# Antibody Fv substitutions against a Kosmotoga PIN domain-like protein

The binder covers a mostly helical surface, with a short adjoining loop, on a PIN domain-like nucleic acid-binding protein from Kosmotoga. This patch mixes hydrophobic, small polar and charged side chains. Every structure and binding outcome here comes from computation, not experiment.

Target sequence: MFILDNTVLSNFFTIQNIDLLSKILENNVIVPSFVRDEFYMTKRHSEVSLPFPLQEIESSNFELFKRSFYASSYRGLHDGEISCIYLAAIKYVNSTILTDDKLARKYCKDFGIEVHGSVYILALGVIKNLITESCAELYLAKMKQKGFWLNENITVSAVLKNIKLKK

Starting Fv: VH: QVQLVQSGAEVKKPGASVKVSCKASGYNLDDLAIHWVRQAPGQRLEWMGDINLDNGFTGYNQKFKGRVTITRDTSASTAYMELSSLRSEDTAVYYCARNDKFAFDSWGQGTLVTVSS VL: DIVMTQSPLSLPVTPGEPASISCRSRQSLQVENYPTLVAWYLQKPGQSPQLLIYKASNRFSGVPDRFSGSGSGTDFTLKISRVEAEDVGVYYCFQLQFLPLTFGGGTKLEIK

In silico complex, binder last:
């Protein structure tokens, strides 16, 4: 099960290819309601219907989790990211969170939650023969051009190498 | 292992402000959360607030709302706590502490702030 | 605010004997699939607090194995199996589960 954060949705909106995101992840993906709400706060995003199942978040249990969450070193996470973590911790144990947020990824690493970002998704598209490696690098370049910030050394090729080495 | 070193003792008059510094050094300084805790003579420890040194986000105990300001200097790995409109009951030792996600595992040496007329 | 109530306030102990300190929160600190963030500190005279126990029951690195923590929900206990002279000071429980973060009132351990 993949749980999508707004950073990934925004990146695939930027390349005008949410359908590719859907094809790469297939039918094994959900979007938390807080993430959908965050995505549609951007006026241009209203032009797109998200093709993913929505997961409503029960607010009293979420608010309790959120209060304990802020008592930790992870202050600065937004409700979208926290809702992804909540679902992975409470409802969909062993799920993978897809986010580009540095602090959210640190939380996942520290608590043993599997986490990946947009570059991993592009690499997965190459592995699944949905896009070529060169096409994936062009998509990444377009994301960076529109404000997606990464460490300068991260490429689709490097992530592909890491995935293949871990087999 | 993180080490926390605080600025020296201060004597202030009622109505003044005090700013205490807390410099972090050692290993694993990334994503540090620095908390401020005070202890009046013979009293329990009291949490004042915190800051994440990496992103600058703060949280405050509502008891101190409007009087405490916590800031940082990322280039110096230093947090600051400023308490304004000082009163005699603010006389205390002020500690900074590192939260490693589960507990305050490292504490500064403490800074005595004395408020007297 | 989650009040943390310690007992006893003062604990005179003969060296070599066990000691037990209780801490009770007014509200449950349990969050499903999340660690229970309760810590125990010793503050020796004239010193900063030092961490003994974290996550209710985990002994911090370098802490002697005579110290142990237990409990869940609302009730937490620190035990010292054999008190030594160096253990003198004030013991505090501390919850980091919910804002604002709160300390117990302290338990002064003394040698008889």
């Amino acid at each position: 099960m993949f749980i999508l954060d707004n950073t990934v949705l925004s990146n695939f909106f930027t390349i005008q290819n949410i359908d590719l995101l859907s094809k790469i992840l297939e039918n094994n993906v959900i979007v938390p309601s807080f993430v959908r709400d965050e995505f549609y706060m951007t006026k241009r995003h209203s032009e797109v219907s998200l093709p993913f199942p929505l997961q409503e978040i029960e607010s009293s249990n979420f608010e309790l989790f959120k209060r304990s969450f802020y008592a930790s070193s992870y202050r600065g996470l937004h409700d979208g990211e926290i809702s992804c973590i909540y679902l992975a911790a409470i409802k969909y144990v062993n799920s993978t969170i897809l986010t580009d947020d540095k602090l959210a990824r640190k939380y996942c690493k520290d608590f043993g939650i599997e986490v990946h970002g947009s570059v991993y998704i592009l690499a997965l598209g190459v592995i699944k023969n949905l896009i070529t490696e060169s096409c994936a690098e062009l998509y990444l370049a377009k994301m960076k051009q529109k404000g997606f910030w990464l460490n300068e050394n991260i490429t689709v090729s490097a992530v592909l190498k890491n995935i293949k080495l871990k087999k | 292992q993180v080490q926390l070193v605080q600025s020296g003792a201060e004597v202030k008059k009622p109505g003044a402000s005090v700013k205490v510094s807390c410099k972090a050094s050692g290993y694993n300084l990334d994503d540090l959360a620095i908390h401020w805790v005070r202890q009046a003579p013979g009293q329990r420890l009291e949490w004042m607030g915190d800051i994440n040194l990496d992103n600058g986000f703060t949280g405050y105990n509502q008891k101190f709302k409007g009087r405490v300001t916590i800031t940082r200097d990322t280039s110096a790995s230093t947090a600051y706590m400023e308490l304004s409109s000082l009163r005699s009951e603010d006389t205390a030792v002020y500690y900074c502490a590192r939260n490693d996600k589960f507990a305050f595992d490292s504490w500064g040496q403490g800074t005595l702030v004395t408020v007297s007329s | 605010d989650i009040v943390m109530t310690q007992s006893p306030l003062s604990l005179p102990v003969t060296p070599g004997e066990p000691a037990s300190i209780s801490c009770r929160s007014r509200q449950s600190l349990q969050v499903e699939n999340y660690p229970t963030l309760v810590a125990w500190y010793l503050q020796k005279p004239g010193q900063s607090p030092q961490l003994l126990i974290y996550k209710a029951s985990n002994r911090f690195s370098g802490v002697p194995d005579r110290f142990s923590g237990s409990g869940s929900g609302t009730d937490f206990t620190l035990k010292i199996s054999r008190v030594e002279a160096e253990d003198v000071g004030v013991y505090y429980c501390f919850q980091l589960q919910f804002l604002p973060l709160t300390f117990g009132g302290g338990t002064k351990l003394e040698i008889k």

Numbering runs sequentially along each chain rather than by an antibody scheme. Binder residues carry VH or VL, and all others belong to the target. Each trial modifies the incumbent, the best design so far, and is compared with it.

## VL L99A

The substitution shortens VL Leu99 in CDR-L3. The starting Fv cannot be placed reliably on the target, so the leucine has no known partners. All told, the L99A variant is predicted to bind more weakly. It is just as hard to place, leaving the loss of hydrophobic surface as only a possible reason.

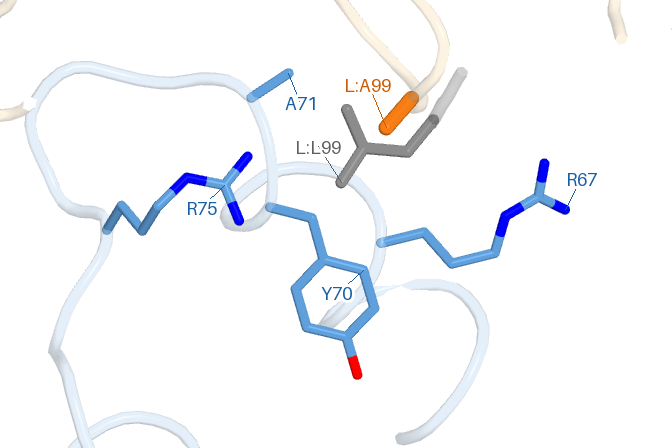
VL L99A is shown near target Arg67, Tyr70, Ala71 and Arg75, with the old side chain gray, the new one orange and target residues blue. In every panel, a dashed line is a polar contact in that particular model; only those that persist from model to model count as bonds in the text.

## VH N99Q + F102W

Both substitutions enlarge CDR-H3 residues whose contacts are undefined. In terms of predicted binding, N99Q + F102W makes the binder inferior to the incumbent. The docking stays uncertain, and the two effects cannot be separated.

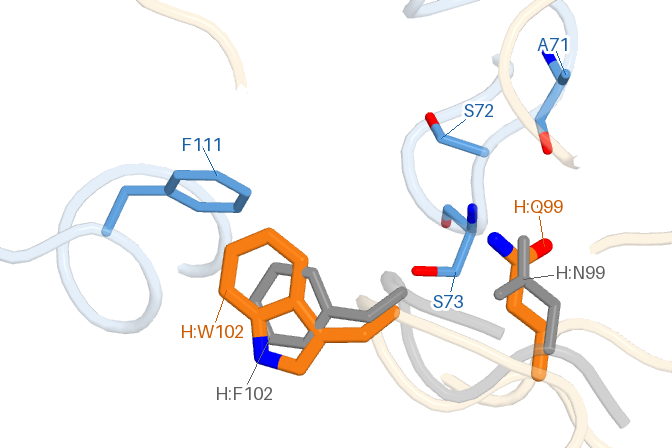
VH N99Q + F102W is shown with target Ala71, Ser72, Ser73 and Phe111.

## VH D50Y

VH Asp50 in CDR-H2, with no assignable partner at this stage, becomes a tyrosine. If the binder takes on D50Y, its engagement with the target is expected to be impaired. A small acid gives way to a large neutral ring, but no dependable model shows whether size or charge matters.

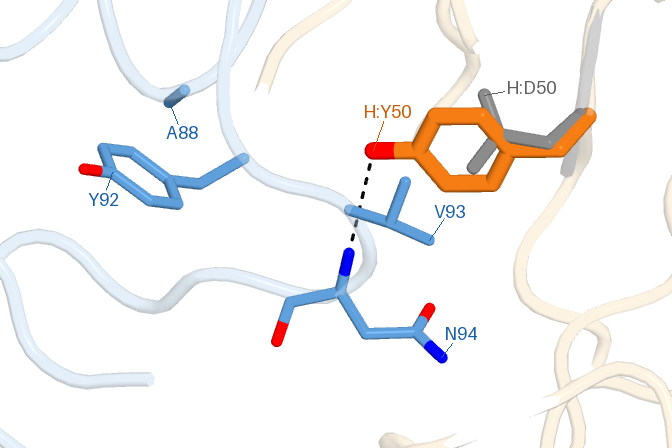
VH D50Y is shown with target Ala88, Tyr92, Val93 and Asn94, the old binder laid onto the new pose.

## VL F98I

A branched aliphatic side chain replaces the ring of VL Phe98 in CDR-L3, whose contacts are also unresolved. In the model, F98I disfavors binding. The complex remains ill-defined, so a need for the flat aromatic surface is only a guess.

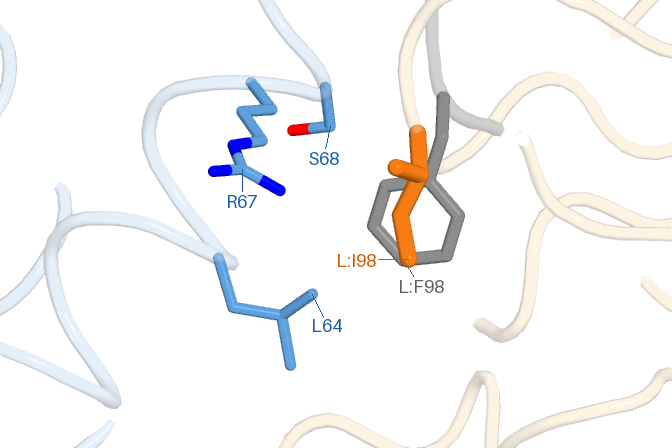
VL F98I is shown with target Leu64, Arg67 and Ser68.

## VL L37H

VL Leu37 in CDR-L1 has no established contacts and changes to the more polar histidine. As a result of L37H, a great deal of predicted affinity is gained, and the variant becomes the incumbent.

The Fv now adopts a defined position, yet VL His37 makes no consistent contact with the target. Contacts therefore do not explain the gain. The histidine may act indirectly by shaping the neighboring loops.

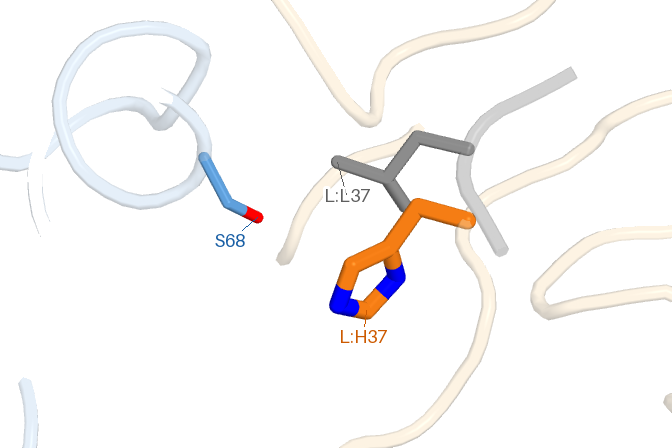
VL L37H is shown with target Ser68.

## VH N52R

VH Asn52 in CDR-H2 only grazes target Ser73, Arg75 and Leu103, and the substitution gives it a long, basic side chain. All told, the N52R variant is predicted to bind more strongly, and it is carried forward.

VH Arg52 rests against Ser73, Tyr74 and Leu103. VH His35 and VH Asp50 gain hydrogen bonds to Ser73, and VL Glu32 gains a salt bridge to Lys91. Packing is lost between VH Asp31 and Leu103, VH Ala33 and Ser73, and VL Leu101 and Ala71. The longer reach and new polar bonds probably outweigh both these losses and the arginine's proximity to the positive Lys106.

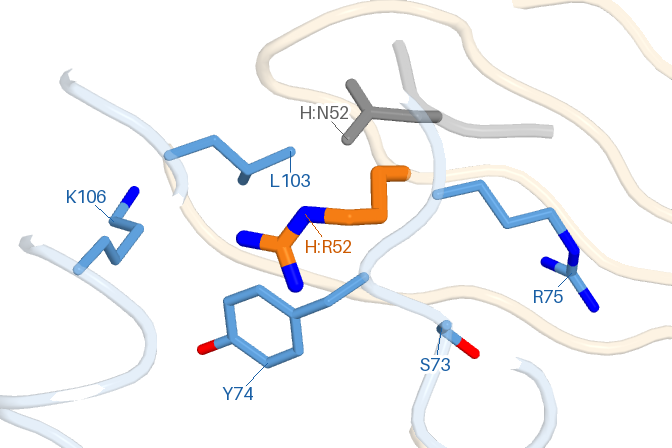
VH N52R is shown with target Ser73, Tyr74, Arg75, Leu103 and Lys106.

## VH D50Q

VH Asp50 now hydrogen-bonds to target Ser73 and forms a salt bridge with Arg75. Glutamine is longer and uncharged. In terms of computed binding, D50Q makes the binder far inferior to the incumbent.

The Fv no longer docks reliably. An amide cannot form the salt bridge, and the extra length may also spoil the geometry at Ser73.

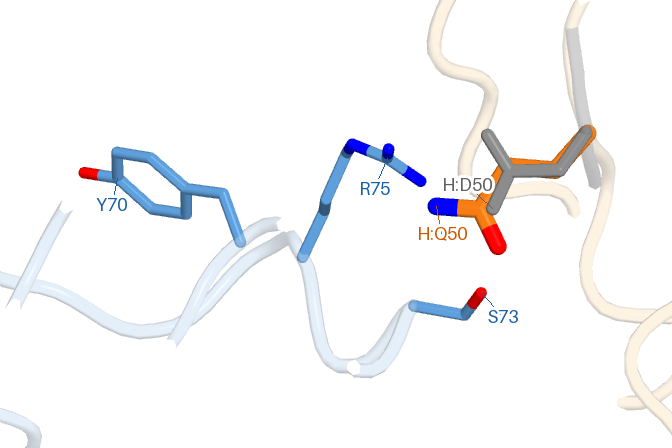
VH D50Q is shown with target Tyr70, Ser73 and Arg75, the variant laid onto the earlier design's pose.

## VH N99L + D100H

In CDR-H3, VH Asn99 lightly brushes target Ala71, Ser72 and Ser73, while VH Asp100 has no lasting contact. If the binder takes on N99L + D100H, its modelled engagement is enhanced, and both substitutions join the incumbent.

VH Leu99 packs against Ser72, while VH His100 still has no regular partner. VH Arg52 gains a hydrogen bond to the Ser73 backbone, and VH Phe102 trades Ala71 for Tyr74. VL Tyr34 reaches Phe111 as VH Lys101 leaves it. Leucine may fit this shallow spot better than an amide, but removing the neighboring acid could also contribute, and neither change is tested alone.

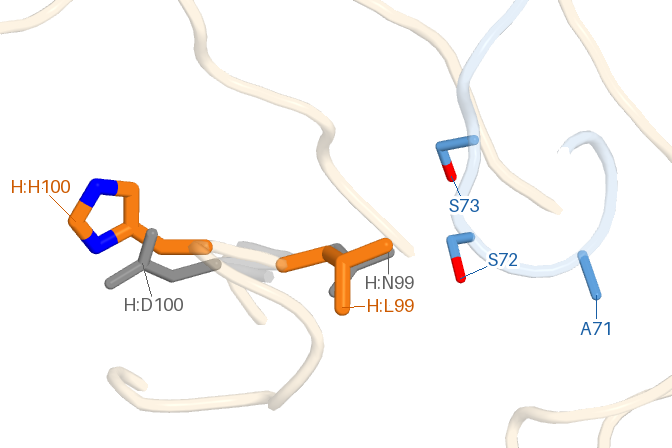
VH N99L + D100H is shown with target Ala71, Ser72 and Ser73.

## VL V31I

VL Val31 in CDR-L1 lies against target Leu64 and Phe65, and isoleucine adds a single carbon. V31I strongly disfavors predicted binding.

The isoleucine keeps the same partners, but the Fv shifts. VH His35 and VH Leu99 meet Phe69, and the VH Phe102 backbone hydrogen-bonds to Tyr70. Meanwhile VH His35, VH Asp50 and VH Arg52 all lose their hydrogen bonds to Ser73. In this background, the added bulk seems to move the binder off its polar anchor.

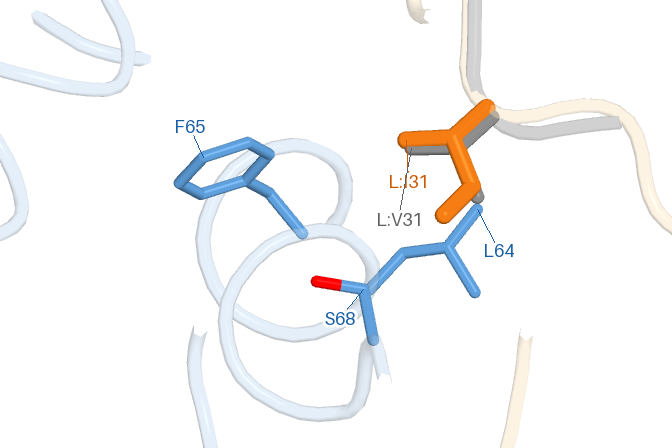
VL V31I is shown with target Leu64, Phe65 and Ser68.

## VL L96S

VL Leu96 in CDR-L3, which leans on target Ser72, becomes a small polar serine. As a result of L96S, predicted affinity is neither appreciably gained nor lost, and the incumbent stays.

VL Ser96 only skims Ala71 and Ser72, and VH Arg52 loses its bond to the Ser73 backbone. Neither that bond nor the leucine's packing appears essential by itself.

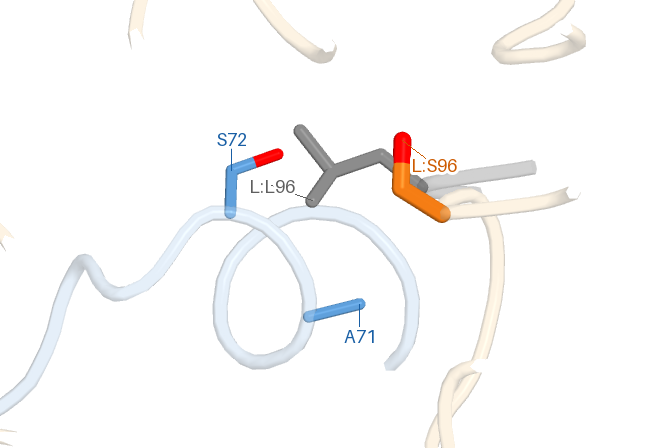
VL L96S is shown with target Ala71 and Ser72.

## VH D50E

Glutamate keeps the charge of VH Asp50, the partner of target Ser73 and Arg75, and adds a methylene. All told, the D50E variant is computed to bind far more weakly.

No trustworthy docking remains, so charge alone is not enough. Tyrosine, glutamine and glutamate are all larger than aspartate, which suggests that the site needs a short side chain to position its carboxylate.

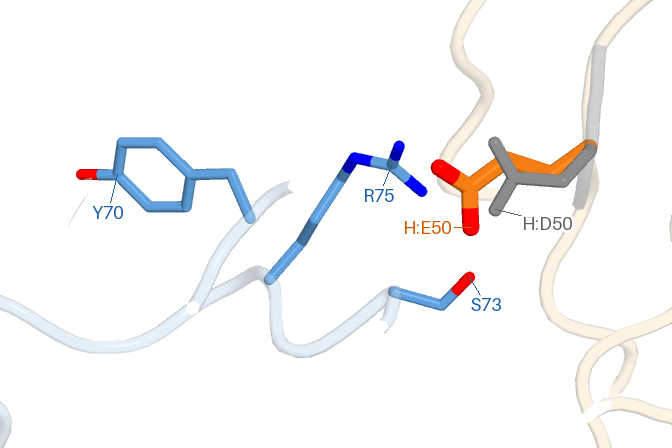
VH D50E is shown with target Tyr70, Ser73 and Arg75, the variant laid onto the earlier design's pose.

## VL V31R + E32G + N33H

These substitutions rewrite part of CDR-L1. VL Val31 touches target Leu64 and Phe65. VL Glu32 lies against Asn61, Tyr86 and Ile90, hydrogen-bonds to Tyr86 and forms a salt bridge with Lys91. VL Asn33 contacts Ile90 and hydrogen-bonds to its backbone. In terms of predicted binding, V31R + E32G + N33H makes the binder far inferior to the incumbent.

The variant has no settled position on the target. Placing a charge against hydrophobic residues, removing the glutamate side chain and replacing the amide could each hurt, so no single substitution can be blamed.

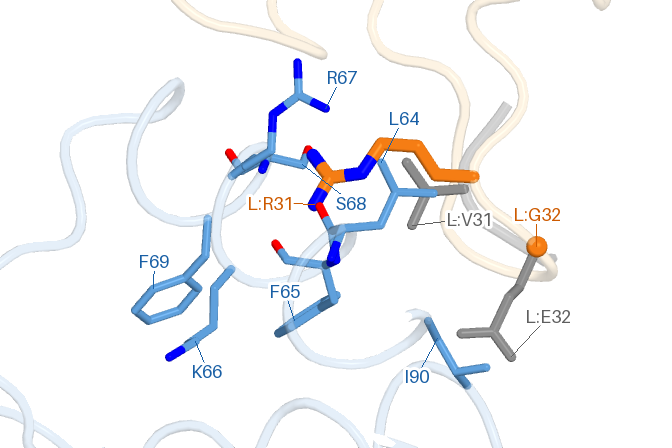
VL V31R + E32G is shown with target Leu64, Phe65, Lys66, Arg67, Ser68, Phe69 and Ile90, the variant laid onto the earlier design's pose.

## VH T58W

VH Thr58 in CDR-H2 makes marginal contact with target Arg75 and is exchanged for tryptophan. If the binder takes on T58W, its engagement is expected to be severely impaired.

The placement of the Fv becomes uncertain. Losing so light a contact hardly explains this, but the large ring may distort the loop that presents VH Asp50 and VH Arg52.

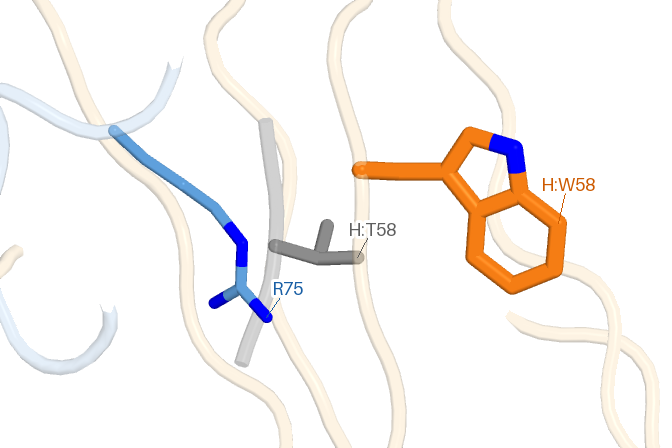
VH T58W is shown with target Arg75.

## VH G59K

VH Gly59, also in CDR-H2 and just within reach of target Arg75, becomes a lysine. According to the model, G59K strongly disfavors binding.

The complex loses its defined arrangement. The lysine may repel Arg75, compete for VH Asp50, or simply lack room where glycine fits.

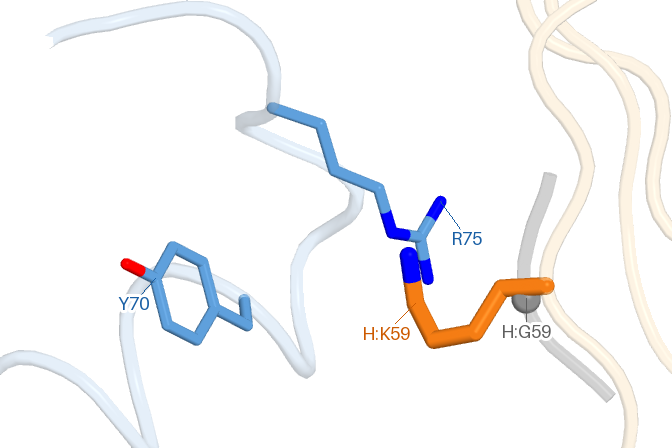
VH G59K is shown with target Tyr70 and Arg75, the variant laid onto the earlier design's pose.

## VH D31N + VH F57L + VL V31I

VH Asp31 in CDR-H1 rests against target Lys106, close to the like-charged Asp110. VH Phe57 in CDR-H2 covers Arg75 and Gly76, and VL Val31 contacts Leu64 and Phe65. As a result of D31N + F57L + V31I, predicted affinity is gained, and all three are kept.

VH Asn31 retains the Lys106 contact and hydrogen-bonds to Tyr74 and Asp110, plausibly turning a repulsion into an attraction. VH Leu57 keeps only Arg75, and VL Ile31 only Leu64. Credit cannot be assigned to any one substitution. V31I alone is strongly unfavorable in the model, so the VH changes apparently accommodate or offset it.

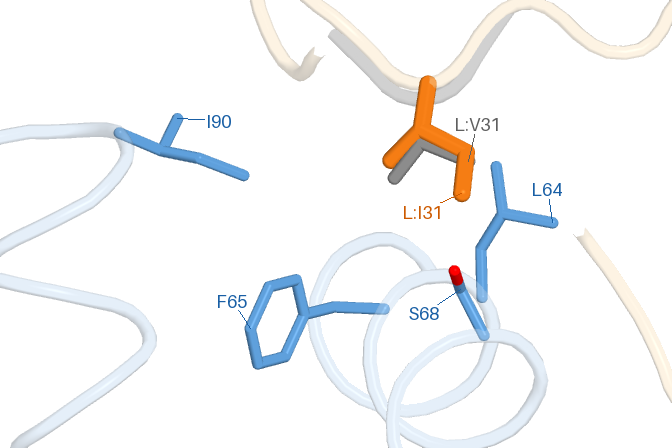
VL V31I is shown with target Leu64, Phe65, Ser68 and Ile90.

## The resulting design

The best design overall carries VH D31N + N52R + F57L + N99L + D100H and VL V31I + L37H. It is predicted to bind far better than the starting Fv, with a confidently modelled interface.

Final Fv: VH: QVQLVQSGAEVKKPGASVKVSCKASGYNLDNLAIHWVRQAPGQRLEWMGDIRLDNGLTGYNQKFKGRVTITRDTSASTAYMELSSLRSEDTAVYYCARLHKFAFDSWGQGTLVTVSS VL: DIVMTQSPLSLPVTPGEPASISCRSRQSLQIENYPTHVAWYLQKPGQSPQLLIYKASNRFSGVPDRFSGSGSGTDFTLKISRVEAEDVGVYYCFQLQFLPLTFGGGTKLEIK

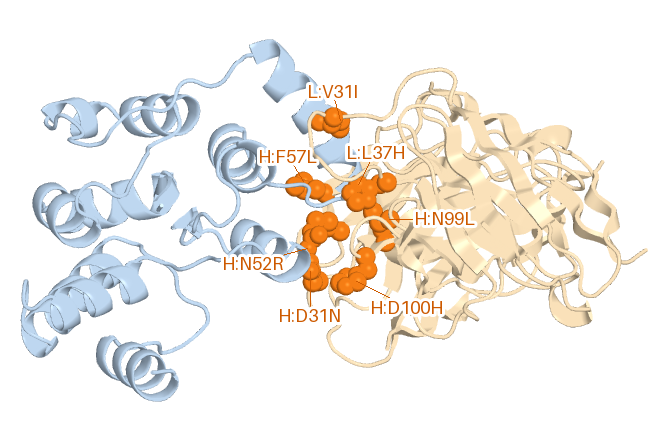
The whole final complex is shown with the target pale blue, the binder pale orange and the side chains that differ from the start as orange spheres.

## What the target wants

At the target loop from Ser73 to Arg75, the predictions favor precisely placed polar groups. VH Asp50 supplies a short acid for Ser73 and Arg75, VH His35 hydrogen-bonds to Ser73, and VH Arg52 reaches along the loop. Nearby, VH Asp54 pairs with Lys106, and the neutral VH Asn31 appears to suit Asp110.

On the helices, the favored design relies mostly on hydrophobic packing. VH Leu99 meets Ser72, and VH Phe102 spans Ala71, Ser72 and Phe111. VL Phe98 covers Leu64, Arg67 and Ser68, while VL Leu99 covers Tyr70 and Ala71. VL Glu32 adds a hydrogen bond to Tyr86, and VL Tyr34 lies against Phe65 and Ile90. Histidine is strongly preferred over leucine at VL 37 despite lacking a steady contact, whereas VL 96 tolerates serine.

The predictions argue against lengthening VH Asp50, adding bulk at VH 58, placing lysine at VH 59 or rewriting VL 31 to 33 together. Even one extra carbon at VL 31 depends on its context, and is best judged by whether the hydrogen bonds to Ser73 survive.